Interviewer: The target is an HTH arsR-type domain-containing protein from unclassified Euryarchaeota, possibly one domain of it: MAGKASLGSAFRRAVGEPVLPHGDPRPPGVSVLLNERRRRVFLTVLDRPGIHLRELSRSLDVPLQSLSWHVEILKRAGLVHSLRIGKFAALSVPGQAELETLRDLALLDIVKNAAIIKVLKSRARSRSQVSGDLRIYPQALDPSLRVLFTRGLITRDPTRIEFEIGPRMREIVDEFIGSIAEREAALLDLLSRDGLQPAITGRDGMKLEIEVNGTRKRLRIHAQIVPHVIRVLAK

The starting design is an 80-residue minibinder: MSKKKFSKKVKSTYREIKRILRSKGASPIAKAIAIAAAARAAGISFDELDDLMDALFDQLDEDDPDSPLRIEFDDEDDDE

The two are predicted to dock like this:
Amino acid sequence: MAGKASLGSAFRRAVGEPVLPHGDPRPPGVSVLLNERRRRVFLTVLDRPGIHLRELSRSLDVPLQSLSWHVEILKRAGLVHSLRIGKFAALSVPGQAELETLRDLALLDIVKNAAIIKVLKSRARSRSQVSGDLRIYPQALDPSLRVLFTRGLITRDPTRIEFEIGPRMREIVDEFIGSIAEREAALLDLLSRDGLQPAITGRDGMKLEIEVNGTRKRLRIHAQIVPHVIRVLAK
Amino acid sequence: MSKKKFSKKVKSTYREIKRILRSKGASPIAKAIAIAAAARAAGISFDELDDLMDALFDQLDEDDPDSPLRIEFDDEDDDE
């Protein structure tokens, strides 16, 4: 179990109330996924690691306060971590990606960045071609192009003006595609805490159907093992 | 929409929980900690708190803090 580092300041403010001796124990770990709304939050974070809290709120059409409540429960249960990237909190499922990969995935979850990658997936394009394809002024693209280039997610032939998918992108895709079995096992391990017994009961493409036994109500999870952006890039 | 009935324990604490939710200046993590503490003090189970919070979030109007909430409670359960 992780220490109190990520929640340390909040728990320090509540320091006069020991968690265990005074009353109800902490919320059950994995069983917090019995709440349908919270299960949707967890599964969306799993599918889009690095997603920002505000984008998660928009994507699920869940008010930010409600979303924050569910996210805090998921964090206490050890099912979600948050990390500051720039001025925003980026969310991930523990063990899904190392820090630098999570930073890249968070960049790829930004709508404008994802759109740039989508048009470059098919072929190399100049700045003006990307501008035309996306109907975005070239100057409005420049910050996105710069950050994607700096991270190696896109690159440019020194003798040409065209951008293309970069070597860092291929490394990330290969990492996820080449480790699906390990990622399935890691998800099952995460769900097996508290004495629970997850089992794969079906597959539909890259989506797993998992039944988690040992909860007081039926818990069935339909989980994407490979993040959305990677599935798009690997087609 | 299905109406959830809540135990009498919730009745005694839901105004505090509502006040915490509508407070200004408190971070979401600070609100979550305070709500959990209030629920623990009242003996509210995690499952019942979870249902209450979803019901409150469905009905809260951020622009009208006095808007009514429709939280139904079981009658006092007297063992005969």

Where do they meet?

Designer: Mainly around target Trp69, which is covered by Ile35 from binder helix 2 and Leu49, Met53 and Phe57 from binder helix 3. Alongside, binder Asp47, Asp50, Asp54 and Asp58 form salt bridges with a basic patch made of target Arg37, Arg38 and Arg216. All structures and binding effects here are computed, and would need confirming by experiment.

Interviewer: What is the expected outcome of Ile33Asp in the binder?

Designer: Probably improved binding. In helix 2, the isoleucine rests against target Ala10, whereas the aspartate forms a salt bridge with target Arg76. Pairing with that positive charge seems worth more than a small hydrophobic contact. This variant becomes the running best, the base for further swaps until something beats it.

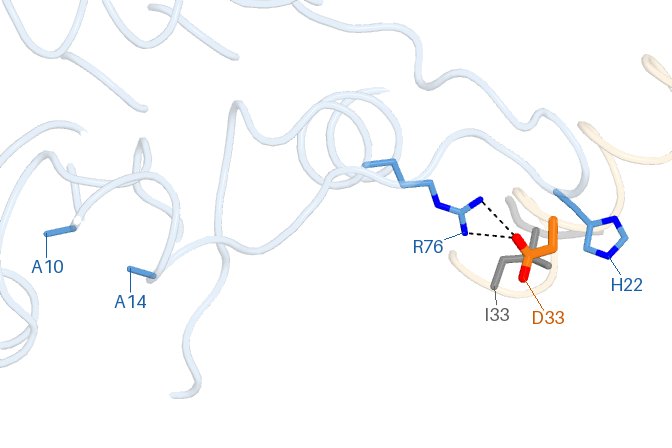
Ile33Asp, with the old side chain gray, the new one orange, and target Ala10, Ala14, His22 and Arg76 blue. In every panel, a dashed line is a polar contact in that particular model; a bond that most other predictions lack is treated as absent in the text.

Interviewer: Tell me plainly whether Ala32Ile + Ala36Pro + Arg40Ile helps or harms binding.

Designer: It harms predicted binding. Along helix 2, Ile32 adds target Glu72 to its Trp69 contact, Pro36 grazes Trp69, and Ile40 settles against target Leu20 and Pro25. But the binder shifts, and its Asp50 loses a hydrogen bond to target Asn35. Proline in mid-helix may strain the backbone, though no swap can be blamed individually. None is kept.

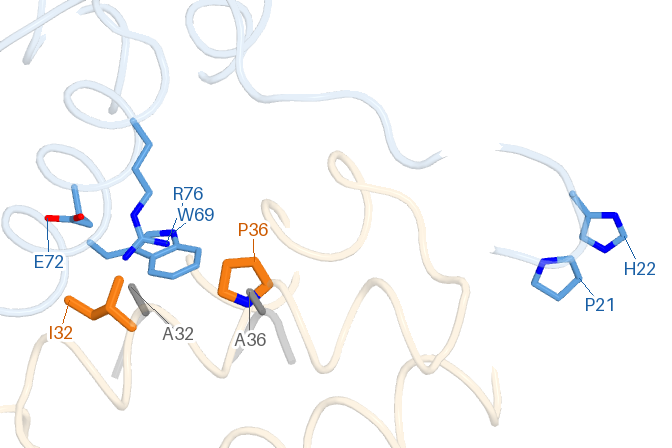
Ala32Ile + Ala36Pro, with target Pro21, His22, Trp69, Glu72 and Arg76.

Interviewer: If Ile29Ala were built, would it beat the running best?

Designer: Most likely, yes, according to the prediction. The helix 2 isoleucine only brushes target Glu72 and Arg76. With alanine, a backbone hydrogen bond to Arg76 appears, and binder Leu21 meets target Gln65. Removing the branched side chain may let the backbone approach the arginine. Ala29 joins Asp33 in the running best.

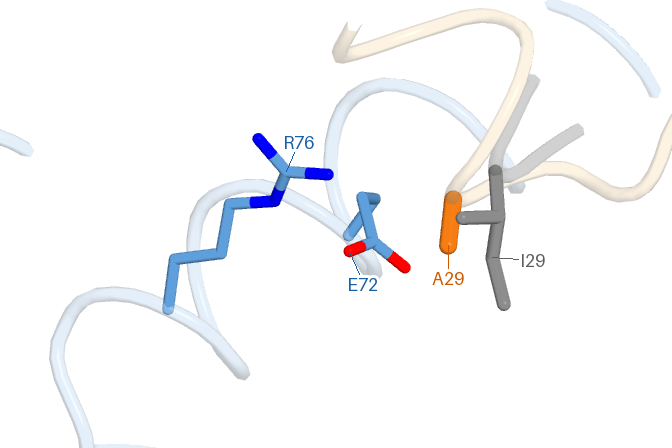
Ile29Ala, with target Glu72 and Arg76.

Interviewer: What should we expect from Glu62Met?

Designer: Probably unchanged binding. This loop glutamate hardly reaches target Pro63 and Leu64, and methionine finds no lasting partner, although the binder moves. There seems little to lose or gain, and Glu62 stays.

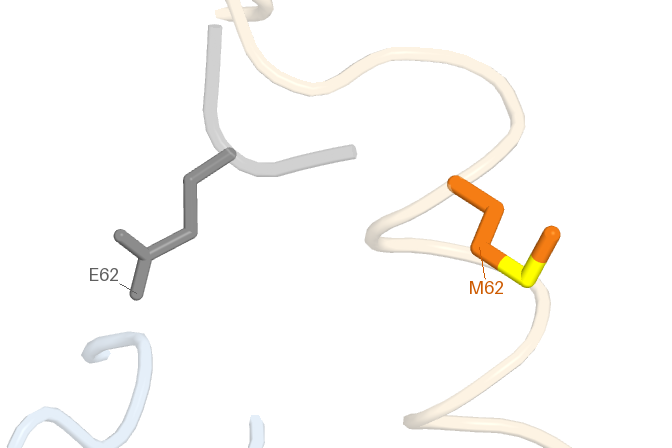
Glu62Met, with the old binder laid onto the new pose and no target residue near enough to draw.

Interviewer: Does Ala29Glu + Asp47Glu + Leu60Ile help or harm?

Designer: Neither, really, as modelled. Binder Glu29 keeps the backbone bond to target Arg76 but lies against the like charge of target Glu72. In helix 3, Glu47 bridges to target Lys217 as well as Arg216, while position 60 still only skims target Gln65. Binder Phe46 also gains contacts with the target loop from Asp24 to Arg26. Gains and repulsion may cancel, and the running best stands.

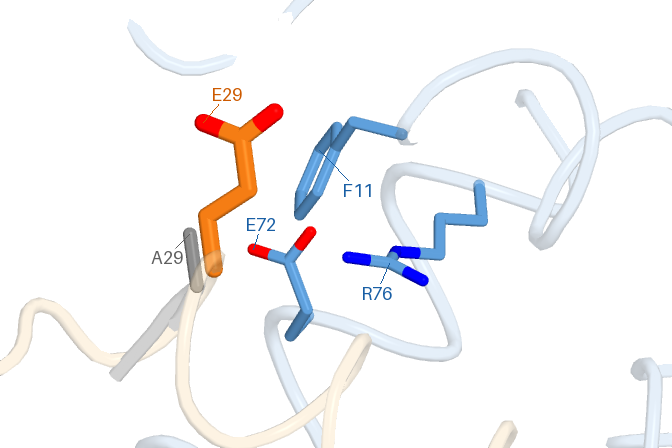
Ala29Glu, with target Phe11, Glu72 and Arg76, and the old binder overlaid on the new pose.

Interviewer: Would Ile35Val outdo the running best?

Designer: Probably not; they are predicted to be even. Valine is a carbon shorter but still reaches target Trp69 from helix 2, which may be enough. Elsewhere, binder Phe46 gains target Pro25 and Arg26, while binder Leu21 and Leu49 let go of Gln65 and Trp69, respectively. Ile35 stays.

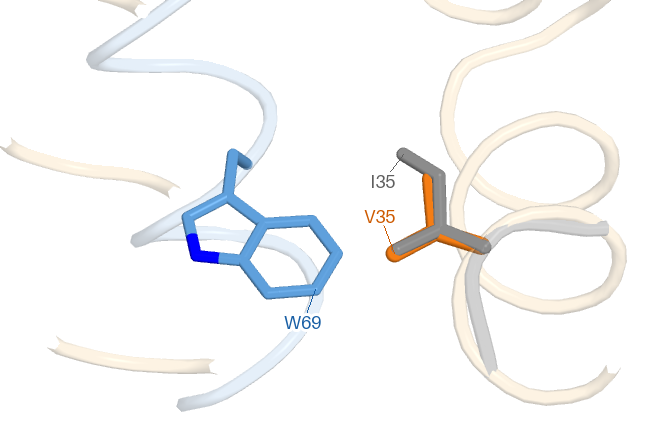
Ile35Val beside target Trp69, with the old binder overlaid on the new pose.

Interviewer: What is the predicted effect of Ala32Thr?

Designer: Probably no change in binding. Alanine at this helix 2 position already touches target Trp69 and Glu72. Threonine also reaches Arg76 as the binder repositions, but the extra contact apparently adds little, and the swap is dropped.

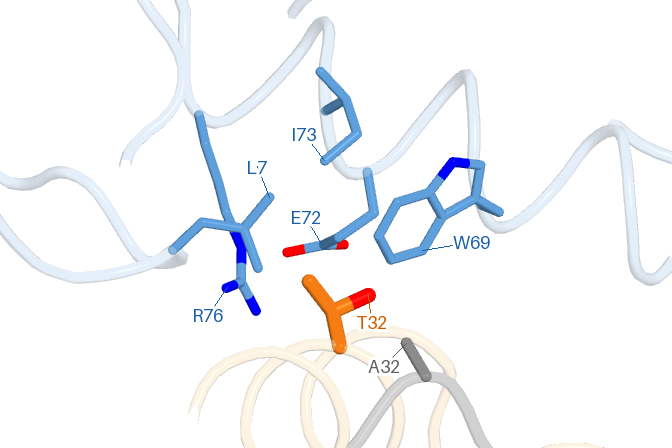
Ala32Thr, with target Leu7, Trp69, Glu72, Ile73 and Arg76.

Interviewer: Plainly, does Phe57Ala help or harm?

Designer: It harms, by the prediction. The helix 3 ring lies across target Gln65, Ser66 and Trp69, whereas alanine makes only glancing contact with Arg37, Pro63 and Ser66. The binder shifts, losing the backbone hydrogen bond between its Leu21 and target Gln65, and the salt bridge between its Asp54 and target Arg37. The broad ring probably both buries surface and steadies neighbouring contacts. Phe57 stays.

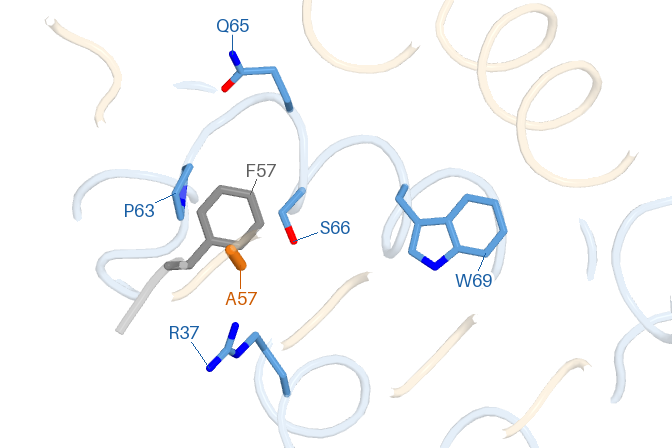
Phe57Ala, with target Arg37, Pro63, Gln65, Ser66 and Trp69.

Interviewer: Assuming Ala29Ile + Ala32Glu + Asp54Glu were built, would it beat the running best?

Designer: Probably not; it is expected to fall short. Binder Ile29 touches target Glu72 but gives up the backbone bond to Arg76, while binder Glu32 gains a salt bridge to that arginine. In helix 3, Glu54 keeps the bridge to target Arg37 but loses aspartate's hydrogen bonds to target Asn35, His70 and Arg37. The same charge on a longer arm may fit that network poorly, though the swaps aren't separated. Binder Arg40 also nears the like charge of target Arg26. Despite new loop contacts from binder Ser45 and Phe46, nothing carries forward.

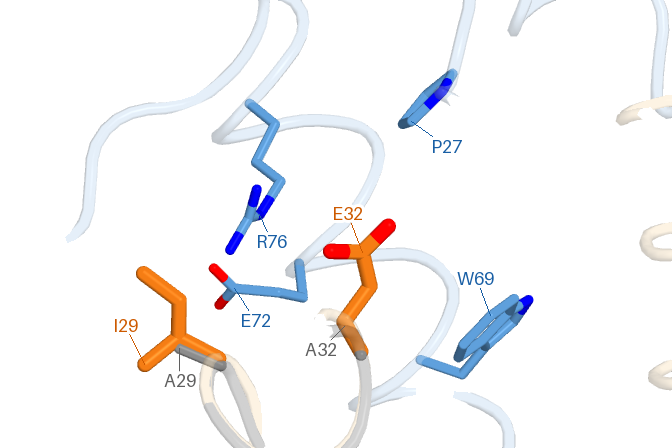
Ala29Ile + Ala32Glu, with target Pro27, Trp69, Glu72 and Arg76, and the old binder overlaid on the new pose.

Interviewer: How is Ala32Leu expected to fare?

Designer: Probably about the same. Leucine extends from target Trp69 and Glu72 to Ile73 and Arg76, and binder Ala29 meets Glu72. However, the binder resettles, its Leu21 leaving target Gln65 and its Leu49 leaving Trp69. That looks like an even trade, and leucine isn't adopted.

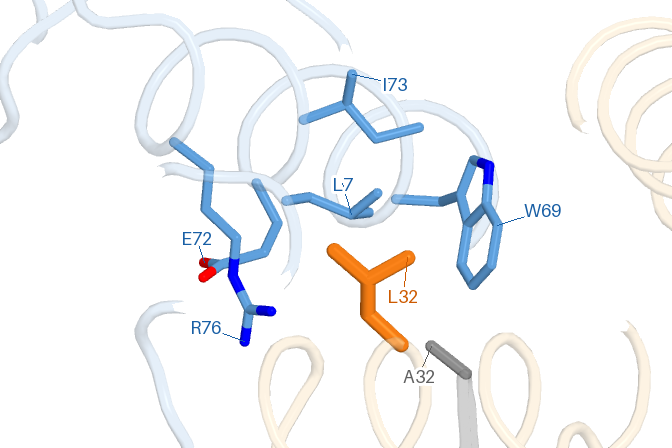
Ala32Leu, with target Leu7, Trp69, Glu72, Ile73 and Arg76.

Interviewer: Is Pro28Ser a help or a hindrance?

Designer: Neither, in the prediction. Proline, early in helix 2, leans on target Ser68, while serine just grazes Ser68 and Glu72. That small contact seems to matter little. Pro28 remains.

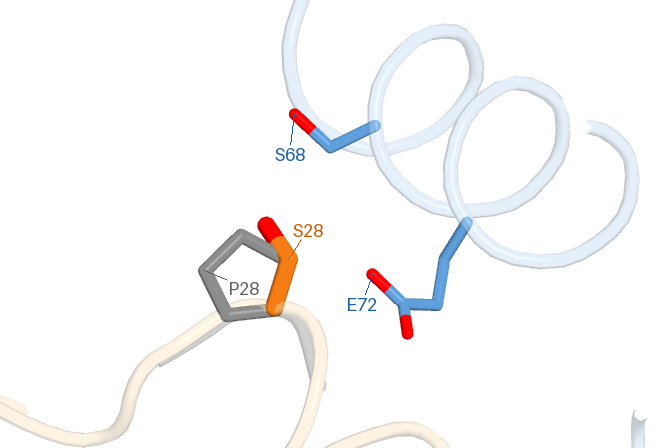
Pro28Ser, with target Ser68 and Glu72, and the old binder overlaid on the new pose.

Interviewer: Would Ala32Tyr + Met53Val + Asp61Phe bind better than the running best?

Designer: Most likely, yes, as computed. Binder Tyr32 keeps target Trp69 and Glu72, adds Pro27, Ile73 and Arg76, and hydrogen bonds to the backbone of target Pro25. A ring tipped with a hydroxyl seems suited to spanning the target's helix and loop. In helix 3, Val53 retains methionine's contact with Trp69, and Phe61 lies against target Pro63 and Gln65, where aspartate had no stable partner.

The binder shifts, and its Leu21 and Leu49 lose their hold on Gln65 and Trp69. The new rings plausibly outweigh that, but the credit belongs to the whole set, and all three swaps enter the running best.

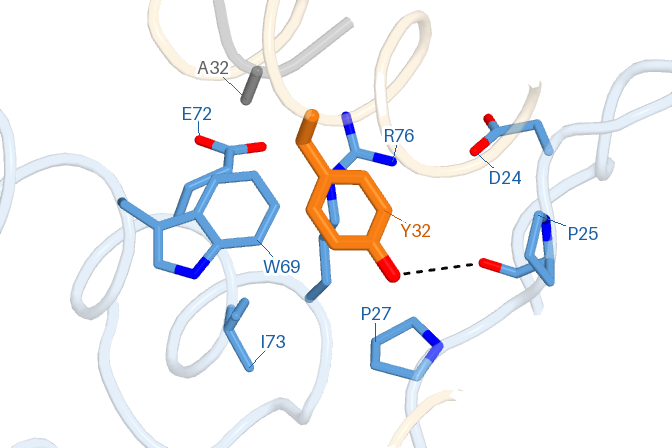
Ala32Tyr, with target Asp24, Pro25, Pro27, Trp69, Glu72, Ile73 and Arg76.

Interviewer: What is the expected outcome of Asp63Asn?

Designer: Probably unchanged binding. Neither residue engages the target steadily from this binder loop, so removing the charge disturbs no lasting pairing. Asp63 stays.

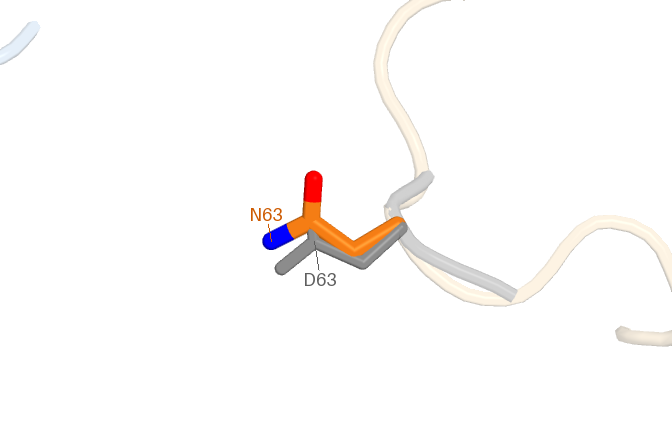
Asp63Asn, with the old binder overlaid on the new pose and no target residue close enough to show.

Interviewer: Does Pro28Ala + Asp63Asn + Ser67Asn help or harm?

Designer: Neither, really; predicted binding holds level. Binder Ala28 keeps target Ser68 and adds Glu72, while the two loop positions have no steady target contact before or after. The running best is retained.

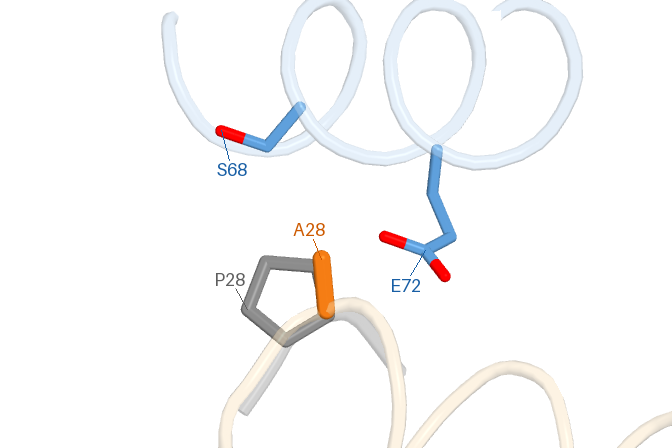
Pro28Ala, with target Ser68 and Glu72.

Interviewer: If built, would Ala36Asp + Phe57Tyr + Asp58Gln come out ahead?

Designer: Probably not; the prediction is a tie. Binder Tyr57 preserves the ring's packing and adds a hydrogen bond to the backbone of target Gln65. Binder Asp36 gives up alanine's contact with target Pro25, and binder Tyr32 loses its bond there. Target Arg37 loses its bridges to binder positions 54 and 58 but pairs with binder Glu62 instead. These changes may offset one another, and none is kept.

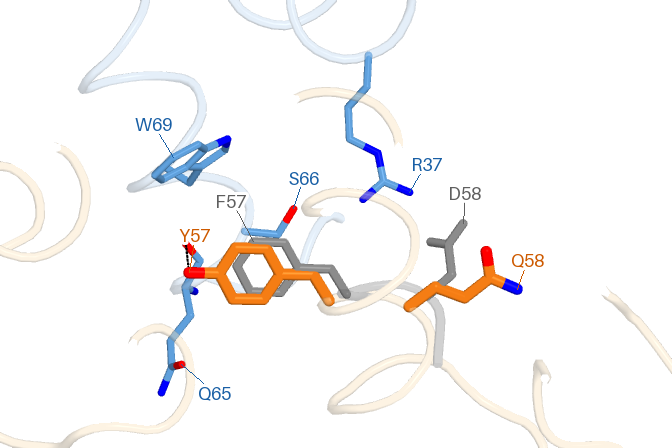
Phe57Tyr + Asp58Gln, with target Arg37, Gln65, Ser66 and Trp69.

Interviewer: What is predicted for Lys24Pro?

Designer: Probably similar binding. This binder loop position has no regular target partner with either side chain. The binder moves and its Asp47 stops packing against target Arg216, at no evident cost. Lys24 remains.

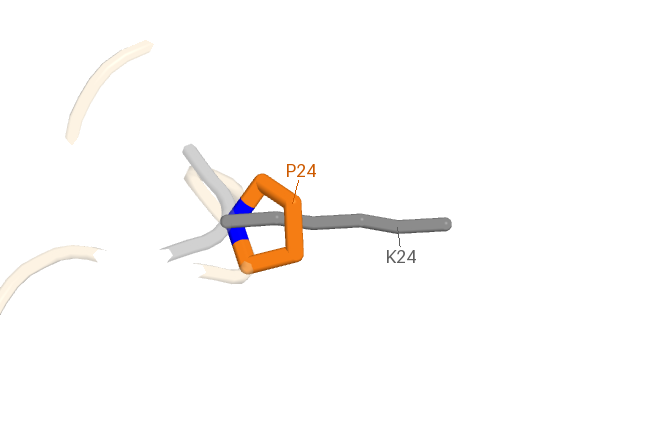
Lys24Pro, with no target residue near enough to draw.

Interviewer: Tell me whether Pro28Ala alone helps or harms.

Designer: Neither, as modelled. Alanine sits against target Ser68 just as proline does, suggesting that the proline ring isn't needed for this contact. The swap isn't taken up.

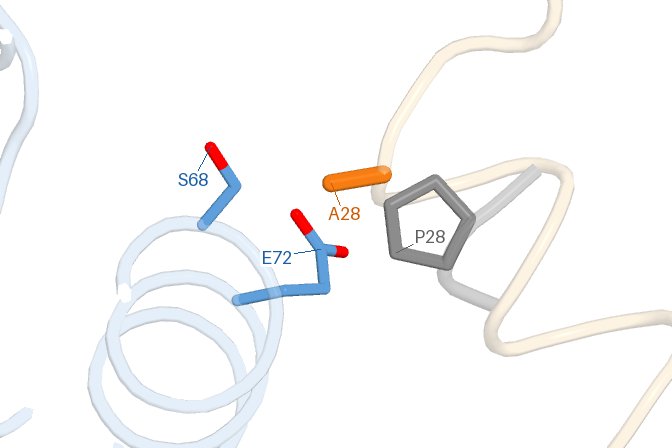
Pro28Ala on its own, with target Ser68 and Glu72.

Interviewer: Which design is best overall?

Designer: The one carrying Ile29Ala + Ala32Tyr + Ile33Asp + Met53Val + Asp61Phe. It is predicted to bind far better than the start, with a confidently modelled interface. Its sequence is: MSKKKFSKKVKSTYREIKRILRSKGASPAAKYDAIAAAARAAGISFDELDDLVDALFDQLFEDDPDSPLRIEFDDEDDDE

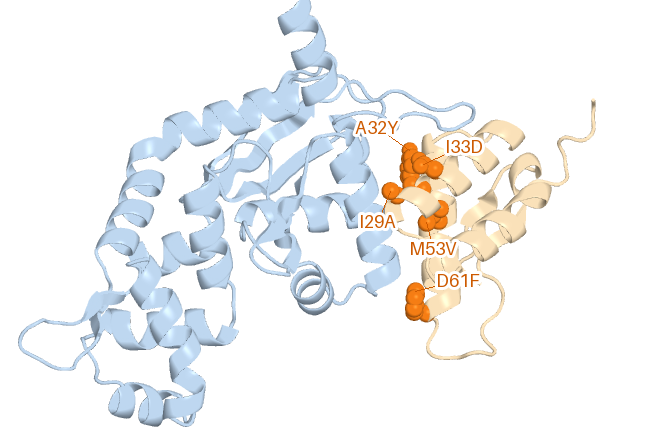
The whole final complex, with the target pale blue, the binder pale orange, and side chains that differ from the start as orange spheres.

Interviewer: So what does this target want from a binder?

Designer: The predictions favor hydrophobic cover around target Trp69, flanked by acids facing the target's arginines. The cover comes from an aromatic ring at binder position 57 and aliphatic side chains at 35 and 53, with binder Phe46 against target Pro27, Pro28, Val32 and Ile73. Binder Tyr32 and Phe61 extend it, and are favored as a set with Val53.

Near target Arg76, the predictions favor aspartate at binder position 33 and a residue at 29, such as alanine, that allows the backbone hydrogen bond. On helix 3, binder Asp47 pairs with target Arg216, Asp50 with Arg38, and Asp54 and Asp58 with Arg37, while Asp54 also hydrogen bonds to target Asn35 and His70.

They argue against alanine at binder position 57 and isoleucine at 29 or 33. Proline at 36 and glutamate at 54 are suspect too, though each appears only alongside other swaps. The swaps tried at binder position 28 and in its loops offer no predicted gain.